A cysteine on a helix, with an arginine one turn away, marks one end of this site on RhaS, an HTH-type transcriptional activator from Caproicibacter fermentans. From there the surface runs past a pair of threonines to a tyrosine and a leucine bordered by more arginines.

The target sequence is: MTGAHVTGDMGHFRPAFWVKKVPALTRGYVCKILSEKEFEEKTRSLKHFNTVLQFIEDNYDKKIRLKELADSANLSACHFCRTFKQITGKTLTNYVNEIRLEKAACFLKQTDLNITETALKCGFDSISYFNRLFSRHYKISPTKFRKANMQ

The starting design is a 65-residue minibinder: MEEKEILKEYIKEEYEEFMKDAKNEKEREKLRSKYERSLKLLEKLSPEEFVDEVMPELLFGGIFN

Predicted complex (target, then binder):
């Protein structure tokens, strides 16, 4: 049932089910085939969780604590972990790190912050880890990324 | 699913992701050691205690410093 969906191209399988309405569900995953009922349930769950996702977007550069987010969503920590993974496809840590990397890429394009300053401003505690994670994600080092995208 | 099983899966996924970025066996051993200790603590602590005491921040982020 994932055959047309084997390509991983969202535009080639029933995109009306989930591409337009649940972008968070499409960000870290290979295509899923959802019934119309399942799609509506995922969409409703995402709307309830939107405040958590917006908080992360607005505070990615600060310490983010799983328990505090779970409390704000009125969930136990365990249920938050499961719900967050179901909605985003990622653990909280991995989701936050991807946002931090995206913001770091923006800083490298738009500012003169050095690599260390960029990592710290994006909330990374370890410059060594930032460099490794950035390079794995973007396939080039932060320094090379800046050179390739000089303005 | 039992709360501890949910936390075990969470820890495992984070561990596996960090292992992708380890450069050498010393770093892999540090990650493995912390992962194994976290599992032992999860057996001893309630789920809430584990979250409060072991997961206040990113579990594996300091390994590469």
């Amino acid at each position: 049932m994932t055959g047309a969906h084997v390509t991983g191209d969202m535009g080639h399988f029933r995109p009306a089910f989930w591409v337009k309405k649940v972008p968070a569900l499409t960000r870290g995953y290979v295509c899923k085939i959802l019934s119309e009922k399942e799609f509506e349930e995922k969409t409703r769950s995402l709307k309830h969780f939107n405040t958590v996702l917006q908080f992360i977007e607005d505070n990615y550069d600060k310490k983010i604590r799983l328990k505090e987010l779970a409390d704000s969503a009125n969930l136990s920590a365990c249920h938050f972990c499961r719900t967050f993974k179901q909605i985003t496809g990622k653990t909280l840590t991995n989701y936050v790190n991807e946002i931090r990397l995206e913001k770091a890429a923006c800083f490298l394009k738009q500012t003169d912050l050095n690599i260390t300053e960029t990592a710290l401003k994006c909330g990374f505690d370890s410059i060594s880890y930032f460099n490794r994670l950035f390079s794995r994600h973007y396939k080039i080092s932060p320094t090379k990324f800046r050179k390739a995208n000089m303005q | 699913m039992e709360e501890k099983e949910i936390l075990k899966e969470y820890i495992k996924e984070e561990y596996e992701e960090f292992m992708k970025d380890a450069k050498n066996e010393k770093e892999r051993e540090k990650l493995r050691s912390k992962y194994e200790r976290s599992l032992k603590l999860l057996e001893k602590l309630s789920p809430e205690e584990f979250v409060d005491e072991v997961m206040p921040e990113l579990l594996f982020g300091g390994i590469f410093n």

Every structure and binding effect described here is computed, and none is measured.

Round 1 substitutes Ala22→Tyr, Asp52→Glu, Met55→Tyr and Glu57→Gln, which is predicted to render the binder less potent at binding the target. Binder Glu57 forms salt bridges with target Lys63 and Arg65 that neutral glutamine cannot keep, while the other original residues only graze the target. Lost charge pairing is a plausible cost, but the variant has no reliable pose. The starting sequence remains the working design.

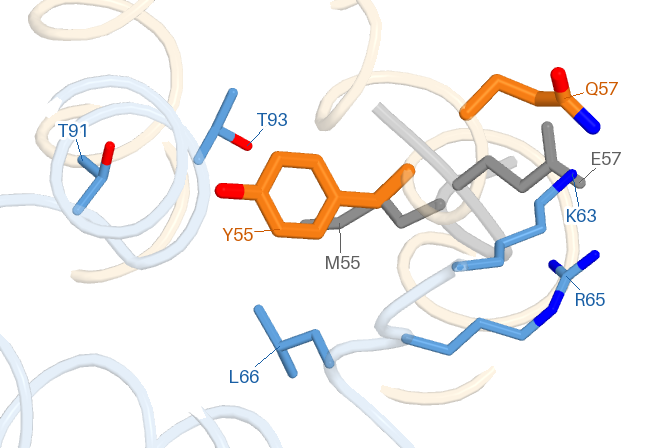
Glu57→Gln and Met55→Tyr near target Lys63, Arg65 and Leu66, with old side chains gray, new ones orange and target residues blue. Dashes in these pictures mark polar contacts in a single prediction; the text goes by what most predictions agree on, which may be fewer bonds.

When Ile6→Glu, Pro56→Phe and Leu59→Ala are applied in round 2, contact with the target should weaken greatly. Binder Ile6 rests against target Cys78 and Arg82, whereas Pro56 and Leu59 make little contact. Glutamate may be too polar to cover the cysteine, though the variant cannot be placed well enough to tell.

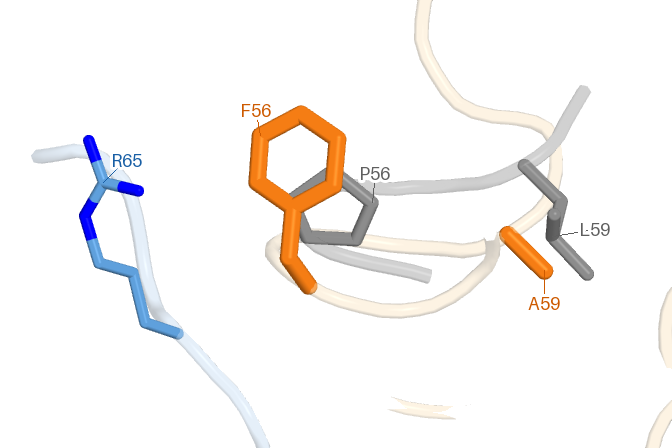
Pro56→Phe and Leu59→Ala, shown with target Arg65.

In round 3's Glu3→Asp, Ile6→Phe, Lys23→Glu and Gly62→Asn variant, the binder's predicted hold on the target is far stronger. Binder Asp3 stays against target Cys78 and adds a salt bridge to Arg82, while the new phenyl ring covers target Cys81 and Arg82. Binder Glu23 turns a like-charge encounter with target Arg132 into a salt bridge, and Asn62 makes no lasting contact. Better pairing with the arginines probably helps, although no substitution is isolated. All four enter the working design.

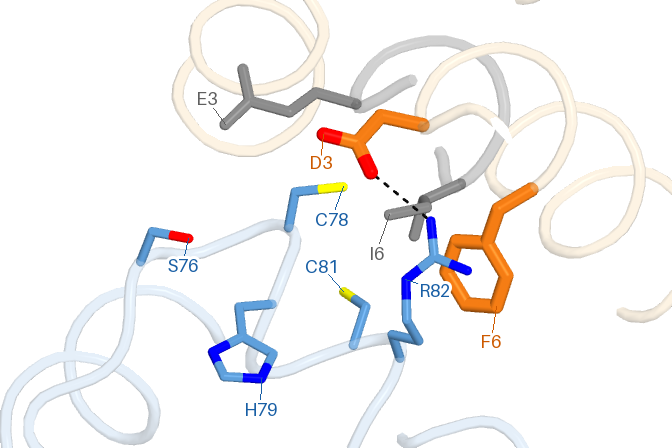
Ile6→Phe and Glu3→Asp beside target Cys78, Cys81 and Arg82.

Round 4 brings Tyr10→Gln, Glu17→Gln, Pro56→Lys and Asn65→His, expected to render the binder far less potent. Binder Tyr10 lies against target Cys81 and Thr91 and hydrogen-bonds to the Leu92 backbone, while binder Glu17 pairs with target Arg136. The glutamines supply neither ring nor charge, which may be why no dependable pose emerges.

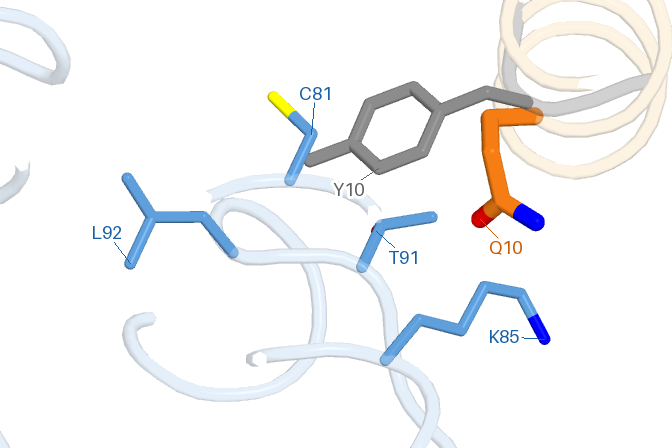
Tyr10→Gln laid onto the earlier pose, near target Cys81, Thr91 and Leu92.

When round 5 applies Glu14→Leu, Glu27→Gln, Leu39→Phe and Asp52→Glu, modelled contact with the target strengthens. Binder position 14 gives up hydrogen bonds to target Thr91 and Thr93 but still leans on Thr91, whose methyl group may suit leucine. Binder Gln27 loses the salt bridge to target Arg132, Glu52 leaves target Lys67, and Phe39 lies off the interface. Elsewhere, binder Met55 and Leu59 settle against target Leu66, so nonpolar packing may outweigh the polar losses. All four are carried forward.

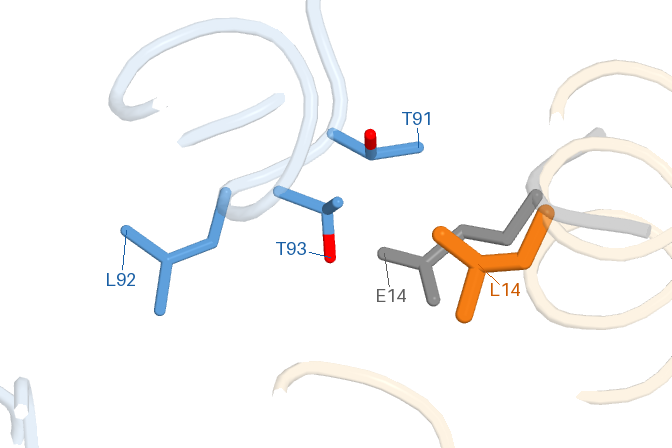
Glu14→Leu beside target Thr91, Leu92 and Thr93.

In the Phe6→Leu, Asp21→Pro and Glu48→Met variant of round 6, the computed hold is far weaker. No clear pose forms, and each substitution is suspect. Methionine cannot reproduce binder Glu48's hydrogen bonds to the backbone of target Ala77 and Cys78. Proline removes a salt bridge to target Arg136 and may distort the binder's first helix, while leucine offers target Arg82 no flat ring.

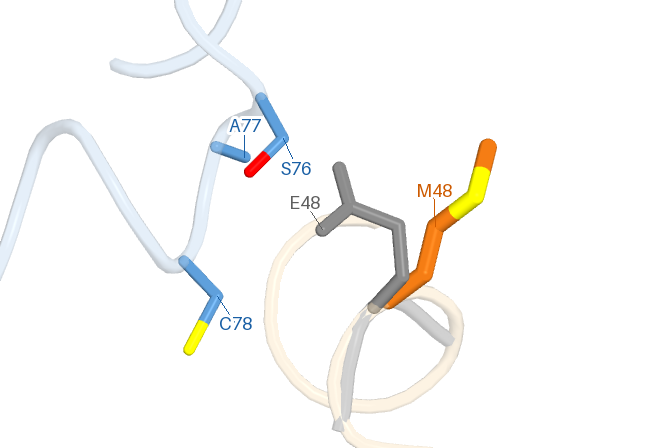
Glu48→Met laid onto the earlier pose, near target Ser76, Ala77 and Cys78.

Round 7's Leu14→Glu, Gln27→Glu, Met55→Leu and Phe64→Leu are predicted to render the binder less potent. The glutamates recover hydrogen bonds to target Thr91 and Thr93 and the salt bridge to Arg132. However, binder Leu55 only brushes target Leu66, and binder Leu59 loses a backbone hydrogen bond to target Thr93. Binder Leu64 still meets target Tyr129. Restoring polar contacts evidently does not guarantee a better design.

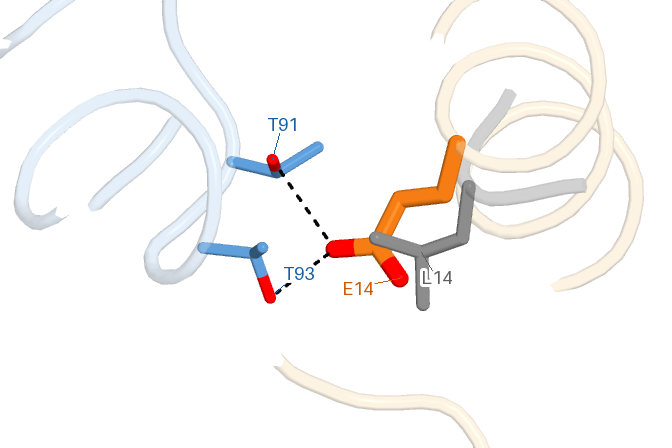
Leu14→Glu beside target Thr91 and Thr93.

When Asp3→Glu, Phe6→Glu, Tyr10→Phe and Glu23→Lys are applied in round 8, contact is expected to weaken sharply. The binder loses the ring covering target Cys81 and Arg82, along with the hydroxyl that reaches the target's Leu92 backbone, and a positive charge returns beside target Arg132. These costs are inferred from the working design, since the variant's placement is uncertain.

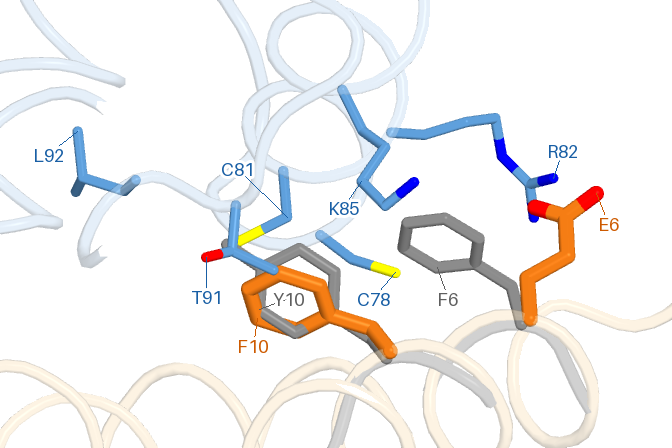
Tyr10→Phe and Phe6→Glu laid onto the earlier pose, near target Cys81, Arg82 and Leu92.

In round 9's Phe6→Lys, Glu13→Asp, Glu48→Arg and Phe64→Trp variant, the predicted hold is much weaker. With no trustworthy pose, charge offers the simplest reading. Binder Lys6 would face target Arg82, and binder Arg48 would meet the start of a target helix at Ala77, where exposed backbone amides generally favor acids. The shorter Asp13 may also struggle to reach target Lys85.

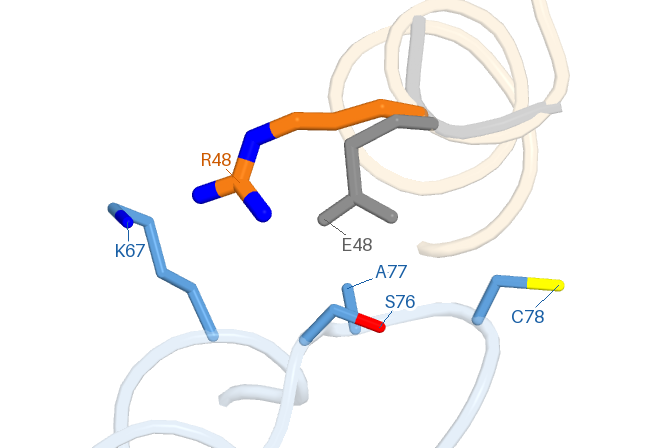
Glu48→Arg laid onto the earlier pose, near target Lys67, Ser76, Ala77 and Cys78.

Round 10 combines Glu2→Lys, Ala22→Gln, Gln27→Leu and Glu48→Asp, computed to render the binder far less potent. Of the binder residues replaced, only Glu48 is closely engaged, at target Ala77 and Cys78. Aspartate keeps the charge but is one carbon shorter, so reach may matter here. The variant finds no convincing pose, and the other substitutions may contribute.

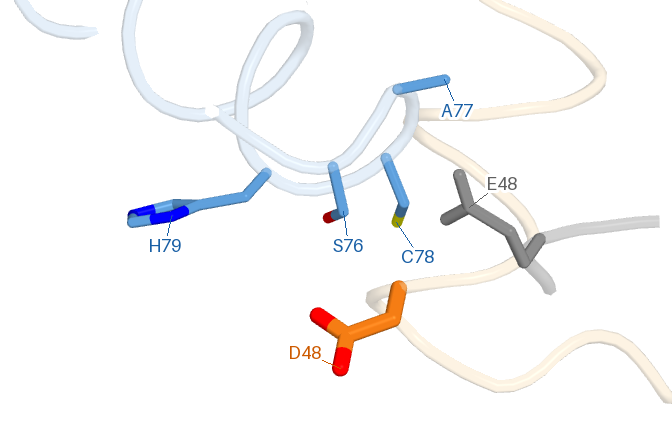
Glu48→Asp laid onto the earlier pose, near target Ser76, Ala77 and Cys78.

When round 11 applies Phe6→Gln, Glu52→Tyr, Met55→Ile and Leu59→Ser, predicted contact weakens greatly. Binder Met55 and Leu59 both lie against target Leu66, and Leu59 also reaches target Leu92. Small, polar serine would leave that hydrophobic patch less covered, while glutamine removes the ring from target Cys81 and Arg82. There is no reliable pose to confirm either effect.

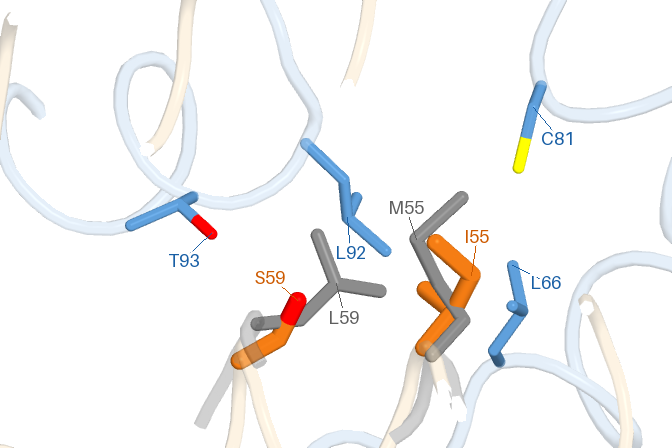
Leu59→Ser and Met55→Ile laid onto the earlier pose, near target Leu66, Leu92 and Thr93.

In the Asp21→Leu, Gln27→Glu and Val51→Ala variant of round 12, the modelled hold is stronger. Binder position 21 trades its salt bridge to target Arg136 for wider packing across target Tyr129, Arg132, Leu133 and Arg136. The arginines' carbon stems probably make this patch more hydrophobic than its charge suggests. Binder Glu27 pairs again with target Arg132, and binder Ala51 keeps target Ala77 and Cys78 while releasing Leu66. All three join the working design.

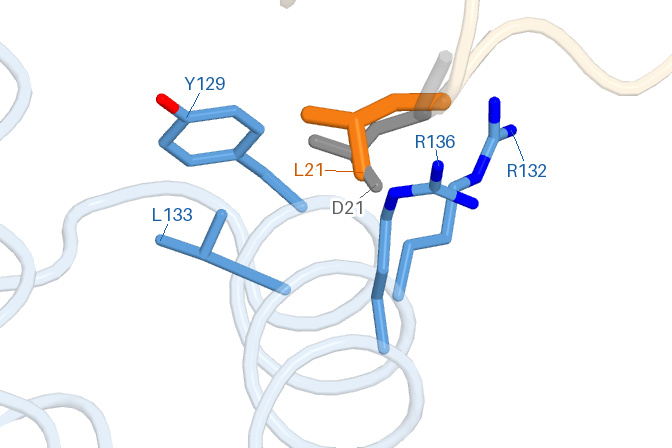
Asp21→Leu among target Tyr129, Arg132, Leu133 and Arg136.

Round 13's Leu7→Tyr, Ala22→Val and Glu27→Asp are predicted to render the binder far less potent. Their own contacts do not explain this: binder Tyr7 adds a hydrogen bond to the target's Cys78 backbone, Val22 stays peripheral, and Asp27 keeps the salt bridge to target Arg132. Elsewhere, binder Met1 and Leu21 lose backbone hydrogen bonds to target Arg82 and Arg132 respectively, hinting that the first helix sits less well.

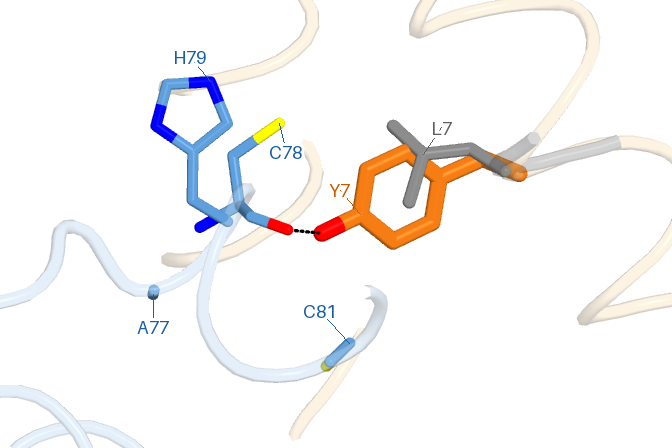
Leu7→Tyr beside target Ala77, Cys78 and Cys81.

When Tyr10→Phe, Phe18→Tyr, Leu21→Ile and Met55→Leu are applied in round 14, contact is expected to weaken. Without a hydroxyl, binder Phe10 cannot bond to the target's Leu92 backbone. Binder Tyr18 only skims target Thr93 and Tyr129, where phenylalanine sits closely, and binder Ile21 loses packing against target Arg132 and Arg136. Closer contact between binder Leu55 and target Leu66 apparently does not compensate.

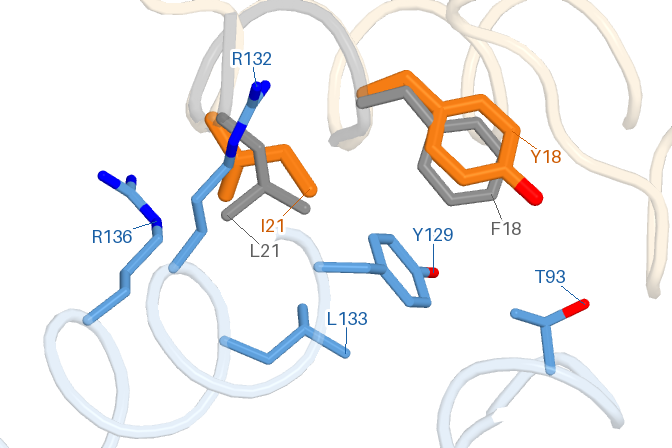
Leu21→Ile and Phe18→Tyr near target Thr93, Tyr129, Arg132 and Arg136.

In round 15's Leu14→Glu, Leu21→Val, Ala22→Val and Phe64→Leu variant, the computed hold is weaker. The binder's shorter Val21 no longer reaches target Arg136 and loses the backbone hydrogen bond to Arg132. As with isoleucine, branching next to the backbone may fit poorly. Binder Glu14 again bonds to target Thr91 and Thr93 without rescuing the design, while positions 22 and 64 make little contact.

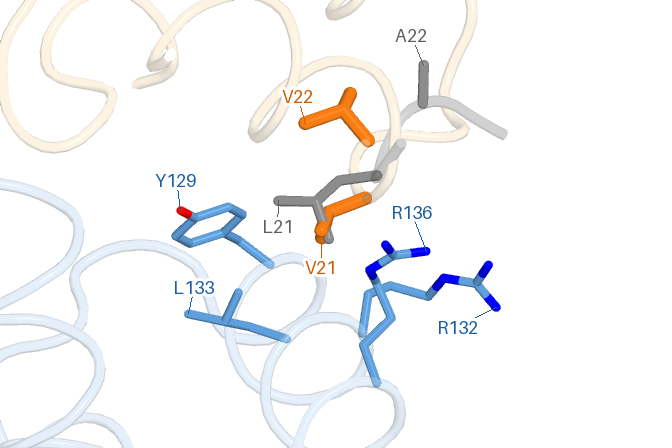
Leu21→Val and Ala22→Val near target Tyr129, Arg132, Leu133 and Arg136.

Round 16 introduces Asp3→Gln, Tyr10→His and Ala51→Tyr, expected to render the binder much less potent. Glutamine cannot keep the salt bridge to target Arg82, histidine may fall short of the target's Leu92 backbone, and tyrosine may crowd target Ala77 and Cys78, where alanine or valine fits. The variant's position is unresolved, so these remain inferences.

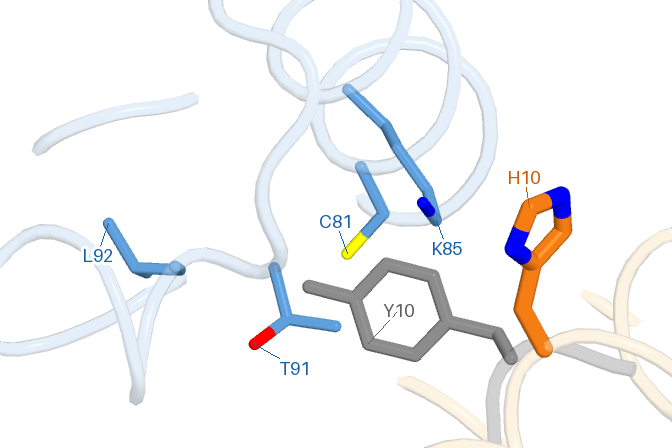
Tyr10→His laid onto the earlier pose, near target Cys81, Lys85, Thr91 and Leu92.

When round 17 applies Met1→Gln, Phe18→Gln, Glu27→Lys and Glu48→Ala, modelled contact weakens. Binder Ala48 loses glutamate's hydrogen bond to target Ser76 and its packing against Cys78. Binder Lys27 cannot pair with target Arg132, Gln18 hardly reaches target Tyr129, and Gln1 lets go of target Arg82. New contacts elsewhere, including binder Asn62 with target Asp125, do not appear to make up the difference.

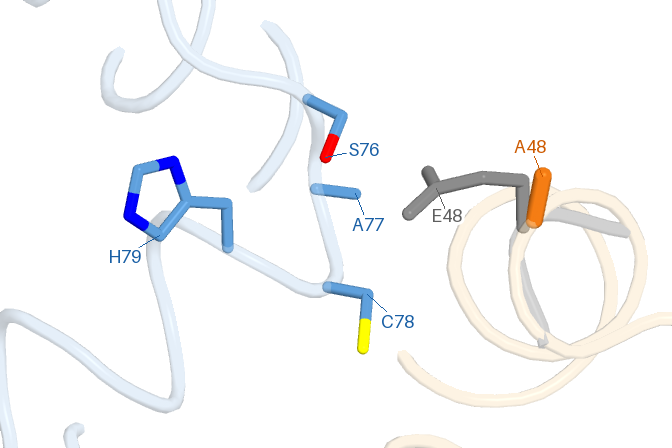
Glu48→Ala near target Ser76, Ala77 and Cys78.

In the Met1→Ile, Glu2→Asp, Phe6→Lys and Glu23→Leu variant of round 18, the predicted hold is far weaker. Leucine removes binder Glu23's salt bridge to target Arg132, and lysine replaces the ring beside target Arg82 with a like charge. Both ends of the interface probably suffer, though the variant settles into no definite pose.

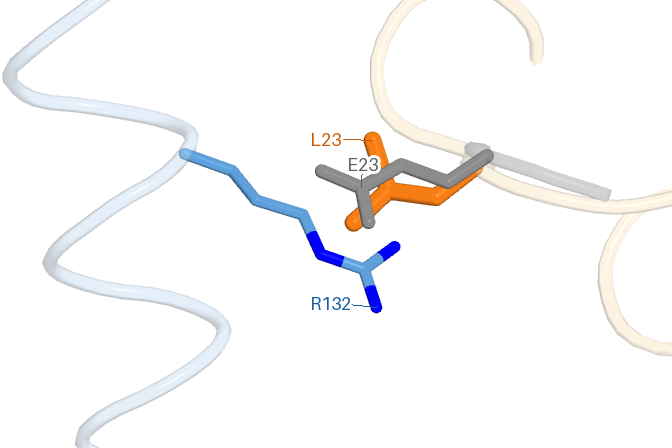
Glu23→Leu laid onto the earlier pose, near target Arg132.

The best design overall is the working design from round 12, which builds on rounds 3 and 5. Its interface is confidently modelled, and it is predicted to bind far better than the start.

Its sequence is: MEDKEFLKEYIKELYEEFMKLAENEKEREKLRSKYERSFKLLEKLSPEEFAEEVMPELLFGNIFN

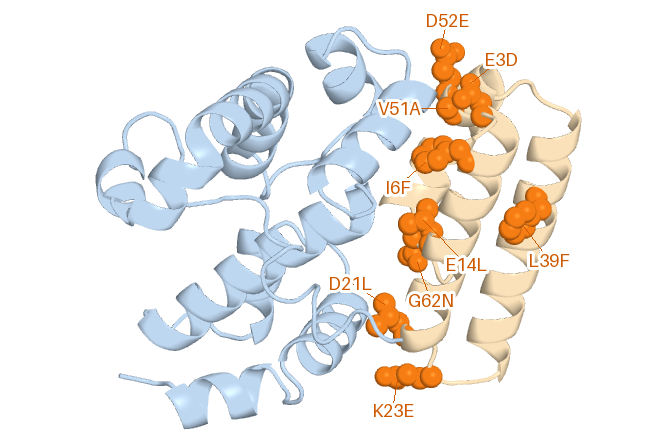
The final complex, with the target pale blue, the binder pale orange and side chains that differ from the start as orange spheres.

The predictions favor a first helix with a hydrophobic face and acids near both ends, although every round changes several positions, so individual preferences are inferred. Binder Phe6 supplies a ring for target Cys81 and Arg82, Leu7 covers target Cys78, and Tyr10 adds a hydroxyl for the target's Leu92 backbone. Farther along, binder Leu14 suits target Thr91, Phe18 spans target Thr93 and Tyr129, and Leu21 fills the patch around target Leu133. Binder Asp3 pairs with target Arg82, and Glu23 and Glu27 with target Arg132, though the evidence at position 27 is mixed. On the binder's third helix, the predictions favor glutamate at 48 for target Ser76 and Cys78, a small side chain at 51, and leucine at 59 for target Leu66 and Leu92.

They disfavor positive charges facing the target's arginines, loss of the ring at binder position 6, and any tested replacement of Tyr10 or Glu48. Proline, isoleucine or valine at 21, tyrosine at 7 or 51, and a small side chain at 59 likewise appear only in designs predicted to bind less well.